Researcher: Which surface does this minibinder cover on its target, a DUF3006 domain-containing protein from Clostridia?

Target sequence: MVKKQPPLVIERLEGELAFIKYHDCTFNLPRALLPRAAREGDVVKIAVVLQTPARTTASKGKDLKGNA

Starting binder: MDDDDDYLKVTIEVEPSGDNTPFVVELLYLVKGDDDIELIDVDVSDDDANGKSKEEIIEALRKHGDDFKAIVLKMLKED

This is the structural model for those sequences.
């Protein structure tokens, strides 16, 4: 049950950089974020979650309060 | 993590072929503005699988993390 994970693939490893394919483009990722056993063709999953503090009821403050 | 600041938790997971032990890195960014985030913490699930310390990962992201930050912001906006 994966929410919304774009398929990211290690396209190439050079020096201290990994080149990750995302949709139809490629971006740089520091190789330090990958295990040593990672190889070209391996799948990378990236999830991004916005976390708000509990000080103000966080569920109300998403889009409406973040950008007036 | 207090005082009305917003944070982004970014999780990077890789399962190398040939061994099913997942490697996970969790990044914590402080949201400073619309497209302005700053890395403030890193947590690694298995130091042996990577061989890098938290500080080495932070430095690598400082040197080469601009492309990744742009992708994180893009992913956030798509959701």
């Amino acid at each position: 049950m994966v929410k919304k994970q774009p398929p990211l693939v290690i396209e190439r490893l050079e020096g201290e950089l990994a080149f990750i394919k995302y949709h139809d483009c490629t971006f740089n990722l520091p190789r330090a974020l990958l295990p040593r056993a990672a190889r070209e063709g391996d799948v990378v999953k990236i999830a991004v979650v916005l976390q708000t503090p509990a000080r103000t009821t966080a569920s109300k403050g998403k889009d409406l309060k973040g950008n007036a | 993590m207090d005082d009305d600041d917003d944070y982004l938790k970014v999780t990077i997971e890789v399962e190398p072929s040939g061994d099913n032990t997942p490697f996970v890195v969790e990044l914590l960014y402080l949201v400073k503005g619309d497209d302005d985030i700053e890395l403030i913490d890193v947590d690694v699930s298995d130091d042996d699988a990577n061989g890098k310390s938290k500080e080495e990962i932070i430095e690598a992201l400082r040197k080469h993390g601009d492309d990744f930050k742009a992708i994180v912001l893009k992913m956030l906006k798509e959701d």

Modeller: It covers an exposed strand edge and the hydrophobic patch beside it. The binder's first strand pairs with target K45 to Q51, while its second strand and helix cover target F27, L29, L33 and P35. Every structure and effect here is computed, and nothing comes from binding measurements.

Researcher: What do E13M, L27F, D48A and M75L do? E13 pairs with target K45, L27 and D48 graze target L33 and R36, and M75 rests on target L8, Y22, I46 and V48.

Modeller: The modelled interaction gets weaker. F27 presses on target L33, but V25 loses that contact and L75 misses target L8. Disturbed packing may be responsible.

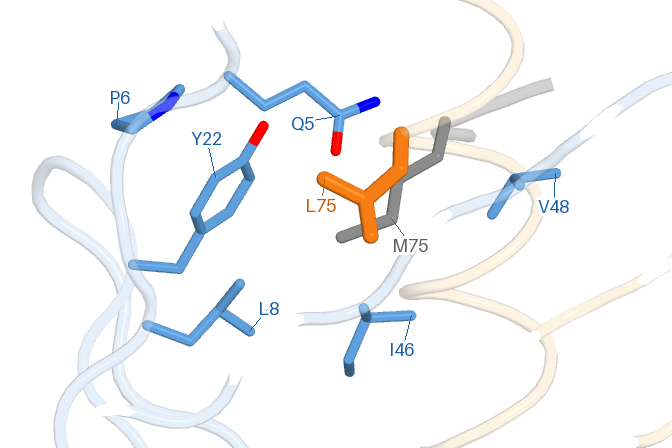
M75L near target L8, Y22, I46 and V48, with the old side chain gray, the new one orange and target residues blue. Each close-up shows one of several predicted models, with close polar atoms joined by dashes; a bond that most other predictions lack is treated as absent in the text.

Researcher: And M1Q, P16D, F23L and L28M? P16 lies against target P35 and A37, and F23 against target L34 and P35; the others have no stable partner.

Modeller: Predicted binding is about the same, so the start stays. L23 keeps both contacts and D16 loses its own, perhaps offset by new backbone pairing between E15 and target V43.

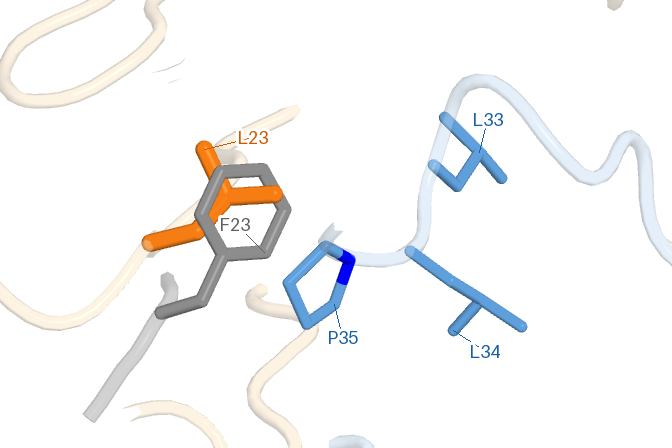
F23L beside target L33, L34 and P35.

Researcher: What about I12V, S17K, I57K and D67N? I12 touches target I46, S17 and I57 skim target D42 and A32/L33, and D67 meets target F27 and N28.

Modeller: The computed interaction hardly changes. V12 still reaches target I46 and N67 still hydrogen-bonds to the target N28 backbone, suggesting that similar side chains suffice. K17 bonds to target D42 and K57 meets target L33, without net benefit.

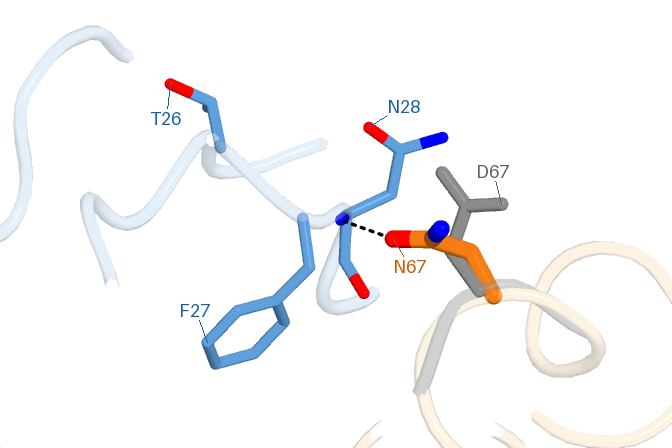
D67N beside target T26, F27 and N28.

Researcher: How do L28V and F68L fare? Only F68 has a steady partner, target L29.

Modeller: They are computed to be roughly neutral. L68 still covers target L29, so that contact apparently needs no aromatic ring.

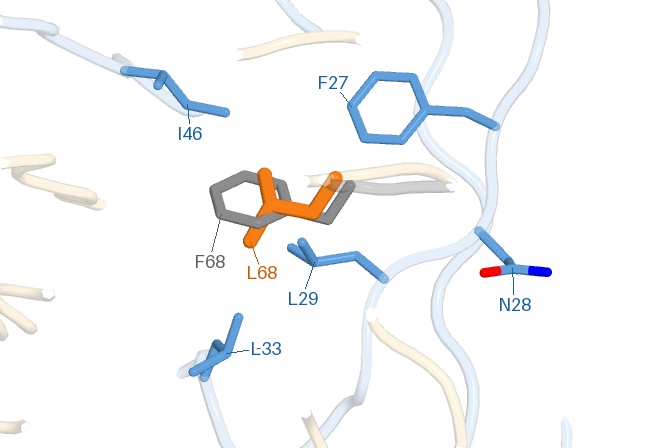
F68L among target F27, L29, L33 and I46.

Researcher: And P16N with L61M? P16 sits on target P35 and A37, L61 on target P30 and L33.

Modeller: Predicted affinity stays level, leaving the start as the running best. N16 only brushes the target, while M61 keeps both partners, probably because methionine is similarly hydrophobic.

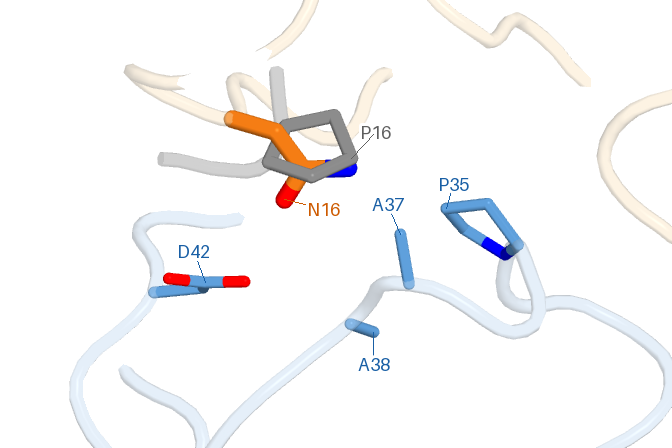
P16N near target P35, A37, A38 and D42.

Researcher: What follows from M1S, S17K, V25I and N50Y? M1 is free, S17 grazes target D42, V25 touches target L33, and N50 hydrogen-bonds to the backbone of target A32 and L34.

Modeller: This variant is predicted to bind more tightly and becomes the running best. Y50 trades those bonds for packing across target L33, L34 and P35, while I25 stays on target L33. Burying more nonpolar surface plausibly helps, though no mutation is isolated.

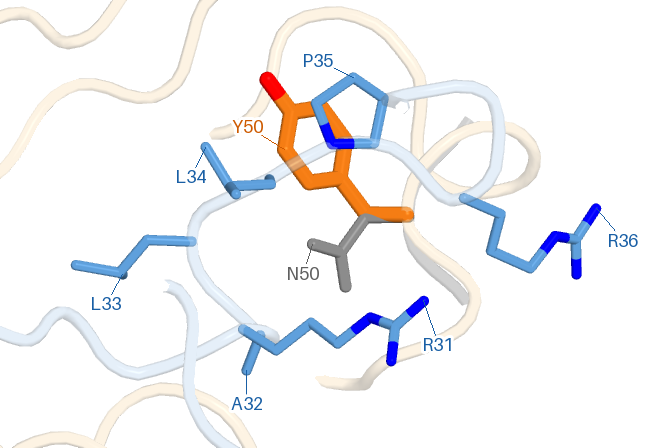
N50Y against target A32, L33, L34 and P35.

Researcher: On that background, what of D4E, G51S, A60G and E78K? E78 hydrogen-bonds to target Y22; the others lightly touch target P53, R36 and P30/A32, respectively.

Modeller: Modelled binding is little altered, and none is kept. The bond to target Y22 goes, but S51 meets target R36 and K52 forms a salt bridge with target E16, possibly compensating.

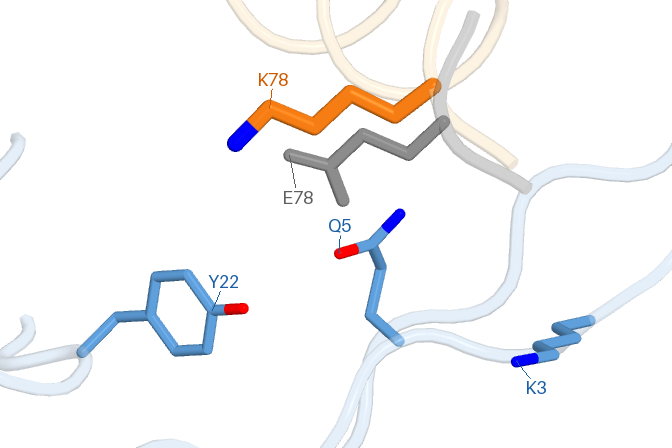
E78K near target K3, Q5 and Y22.

Researcher: And Y7S, I12L, D67Y and F68I? Y7 pairs with target Q51, I12 contacts target L33, D67 target F27 and N28, and F68 target L29 and L33.

Modeller: The set is computed to be unfavorable. S7 and L12 add contacts, but Y67 loses target F27 and the bond to target N28, and I68 shifts from target L29 to P30. The helix may sit less snugly.

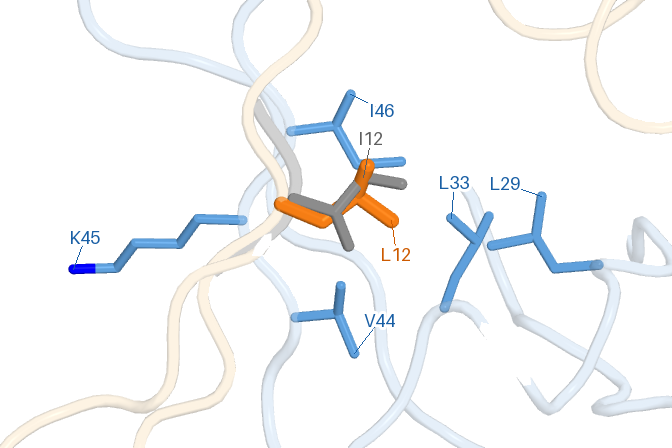
I12L among target L29, L33, V44 and I46.

Researcher: What about D3A, D4N and D79Q? D3 and D4 just reach target P53, and D79 target K3.

Modeller: The modelled interaction gets stronger, and all three carry forward. Q79 hydrogen-bonds to the target V48 backbone and E15 pairs with target V43, while A3 and N4 remain peripheral. The Q79 bond, or less charge repulsion within this acidic binder, could contribute.

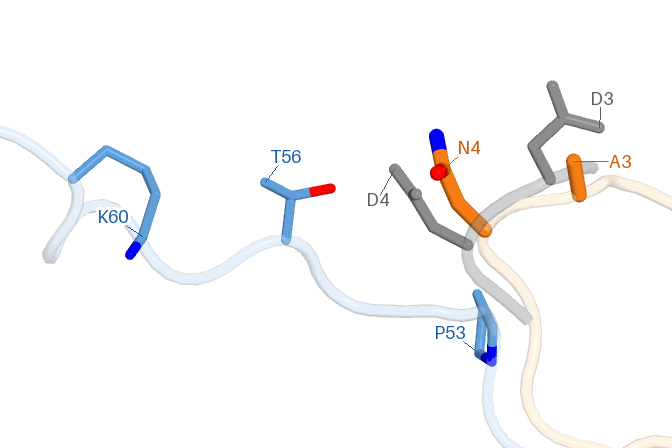
D3A and D4N near target P53, T56 and K60.

Researcher: How about I12W, E13T, V14I and V72Y? In order, the old residues meet target L33/I46, K45, P35 and V48.

Modeller: That variant is predicted to bind far more weakly. W12 reaches target L29, I14 adds target V44, and Y72 moves to target I46, while H64 loses target E16 and L17. Large rings in the core probably displace the helix.

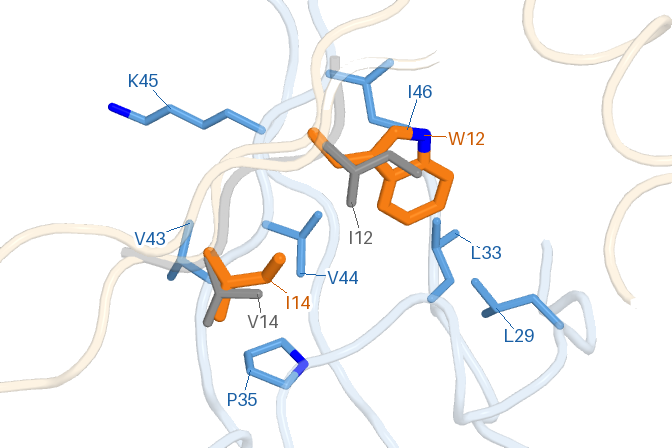
I12W and V14I among target L29, P35, V44 and I46.

Researcher: And K9Q, T11F, Y50F and H64V? K9 and T11 pair with target V49 and A47, Y50 covers target L33 to P35, and H64 bonds to target E16 and touches target L17 and P30.

Modeller: Predicted binding weakens. Strand pairing survives, but V64 gives up target E16 and L17, and F50, I12 and L27 all lose target L33. Either loss could matter; valine's side chain cannot replace histidine's hydrogen bond.

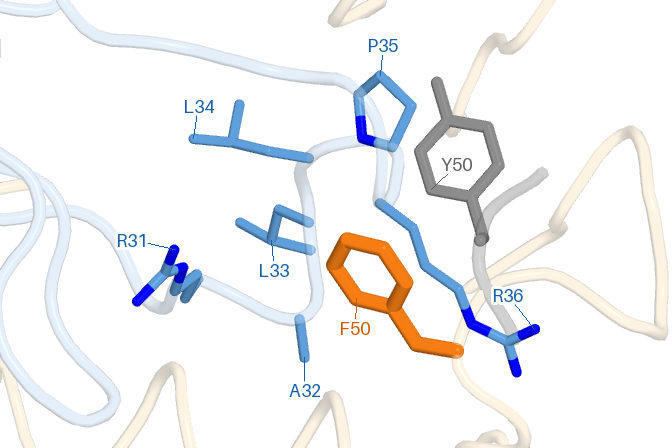
Y50F beside target L33, L34 and P35.

Researcher: What do Y50L and G65K do? Y50 spans target L33 to P35, and G65 grazes target P30.

Modeller: Computed affinity is about unchanged, so the running best stands. L50 makes only glancing contacts and K65 no lasting ones. New helix packing on target Y22, F27 and L29 may make up the difference.

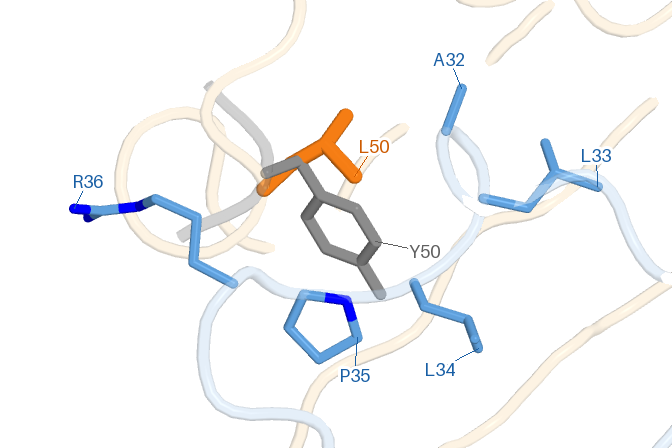
Y50L near target A32 to R36, with the old binder laid onto the new pose.

Researcher: And D5S, V14I and V72N? D5 skims target Q51 and P53, V14 rests on target P35, and V72 on target V48.

Modeller: Together they are computed to be unfavorable. I14 adds target A38, D42 and V44, but E15 unpairs from target V43, and N72 puts a polar amide against target V48. Crowding or the cost of burying that amide may explain it.

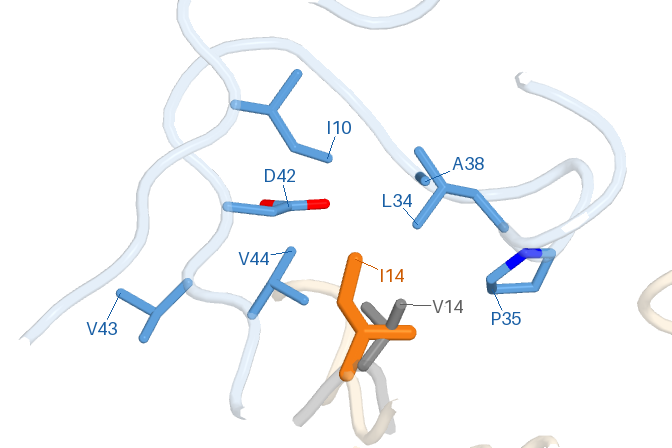
V14I among target P35, A38, D42 and V44.

Researcher: What about P16V and I71E? P16 now lacks a steady partner, and I71 lies on target Y22 and F27.

Modeller: The pair is predicted to bind more tightly, giving a new running best. V16 touches target A37, E71 keeps target F27, and F68 gains a backbone bond with target N28. The added nonpolar contact or a resettled helix might be the cause.

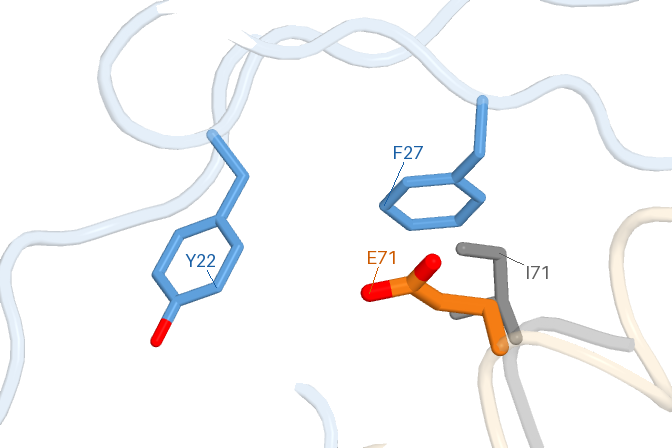
I71E beside target Y22 and F27.

Researcher: And K9L, E15D and A60L? K9 pairs with target V49, E15 pairs with target V43 and salt-bridges target K45, and A60 brushes target P30 and A32.

Modeller: The modelled interaction gets weaker. L9 adds packing on target Q51, but D15 loses the salt bridge, presumably because aspartate is shorter. The helix also loses bonds to the target N28 backbone, so the cause may be shared.

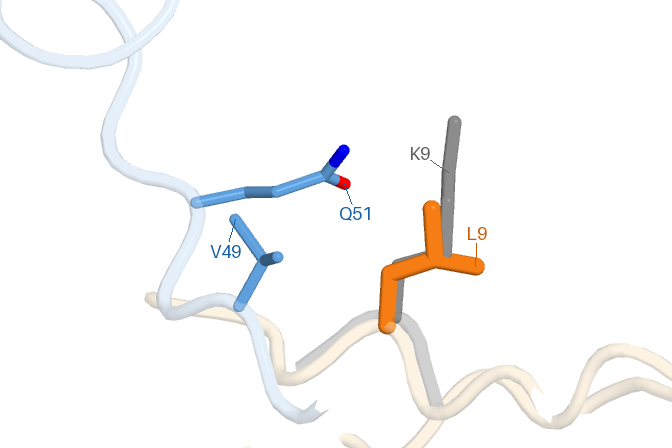
K9L beside target V49 and Q51.

Researcher: How do E13W, V14M, L27S and F68V fare? The old residues meet target K45, P35, L33 and N28/L29/L33, respectively.

Modeller: They are computed to be strongly unfavorable. Backbone pairing with target K45 and V43 disappears, S27 leaves target L33, and M14 and V68 scarcely reach the target. Strand pairing and hydrophobic core seem to loosen together.

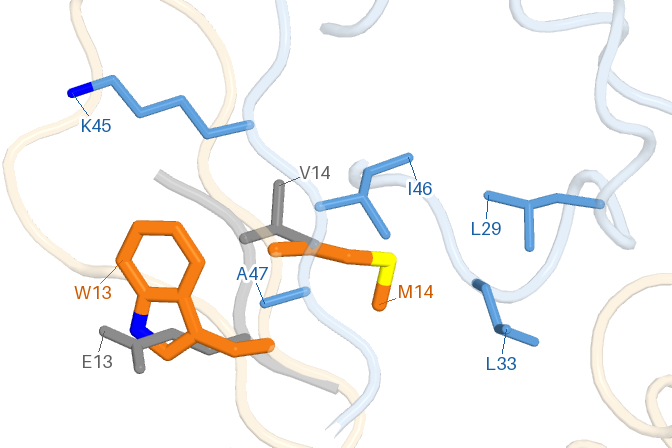
V14M and E13W near target L33, K45 and I46, with the old binder laid onto the new pose.

Researcher: What of S1D, E15Q and Y50Q? S1 is free, E15 engages target V43 and K45, and Y50 covers target L33 to P35.

Modeller: This variant is predicted to bind more weakly. Neutral Q15 keeps the backbone pairing without the salt bridge, and Q50 swaps packing for a bond to the target A32 backbone. Both losses plausibly contribute.

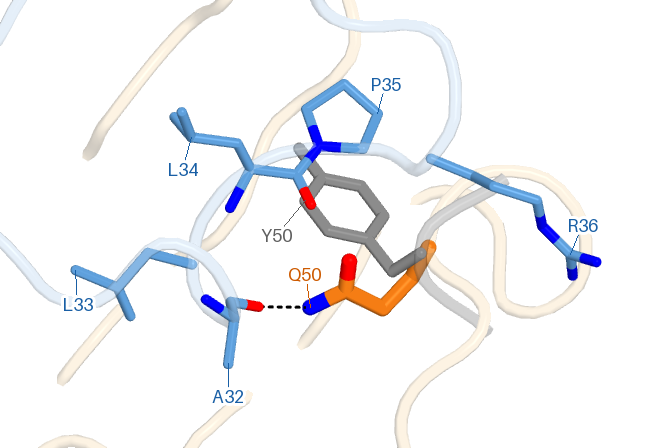
Y50Q beside target A32, L33, L34 and P35.

Researcher: And L27I with L28N? L27 contacts target L33, and L28 grazes target Q51.

Modeller: Modelled binding holds about steady, and neither is kept. I27 still meets target L33, while N28 has no stable contact, suggesting that position 28 contributes little.

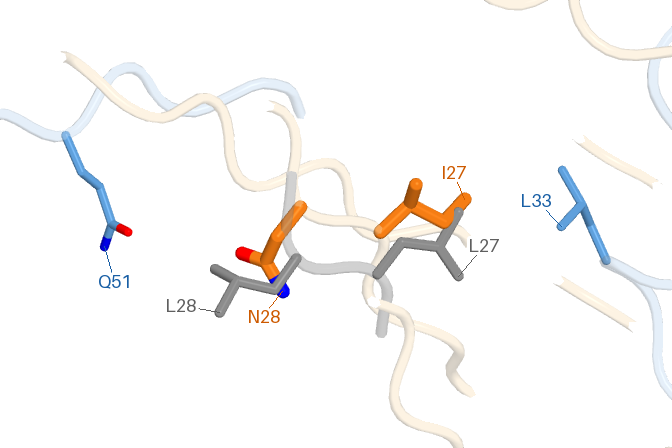
L27I and L28N near target L33 and Q51.

Researcher: Which design is best overall?

Modeller: The one carrying M1S, D3A, D4N, P16V, S17K, V25I, N50Y, I71E and D79Q. It is predicted to bind far more tightly than the start, with a confidently modelled interface.

Final binder: SDANDDYLKVTIEVEVKGDNTPFVIELLYLVKGDDDIELIDVDVSDDDAYGKSKEEIIEALRKHGDDFKAEVLKMLKEQ

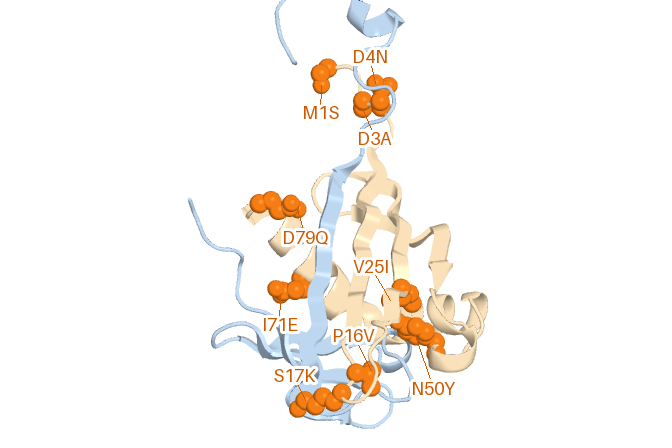
The whole final complex, with the target pale blue, the binder pale orange and side chains that differ from the start as orange spheres.

Researcher: What does this target want from a binder?

Modeller: The predictions favor a binder strand, positions 7 to 15, paired along target Q51 to V43, with glutamate at 15 reaching target K45. Beside it, they favor hydrophobic cover for target L29, L33, P35, I46 and V48: modest aliphatic side chains at binder 12, 14, 25, 27 and 72, leucine or methionine at 61, methionine at 75, and phenylalanine or leucine at 23 and 68. At the rim, the favored binder has V16, H64, Q79 and Y50, though leucine is tolerated at 50.

They disfavor variants with bulky rings at 12 and 72, larger residues at 14, isoleucine or valine at 68, small polar residues at 27 or 72, or glutamine at 50. Because these mutations come in groups, each single-position preference remains an inference.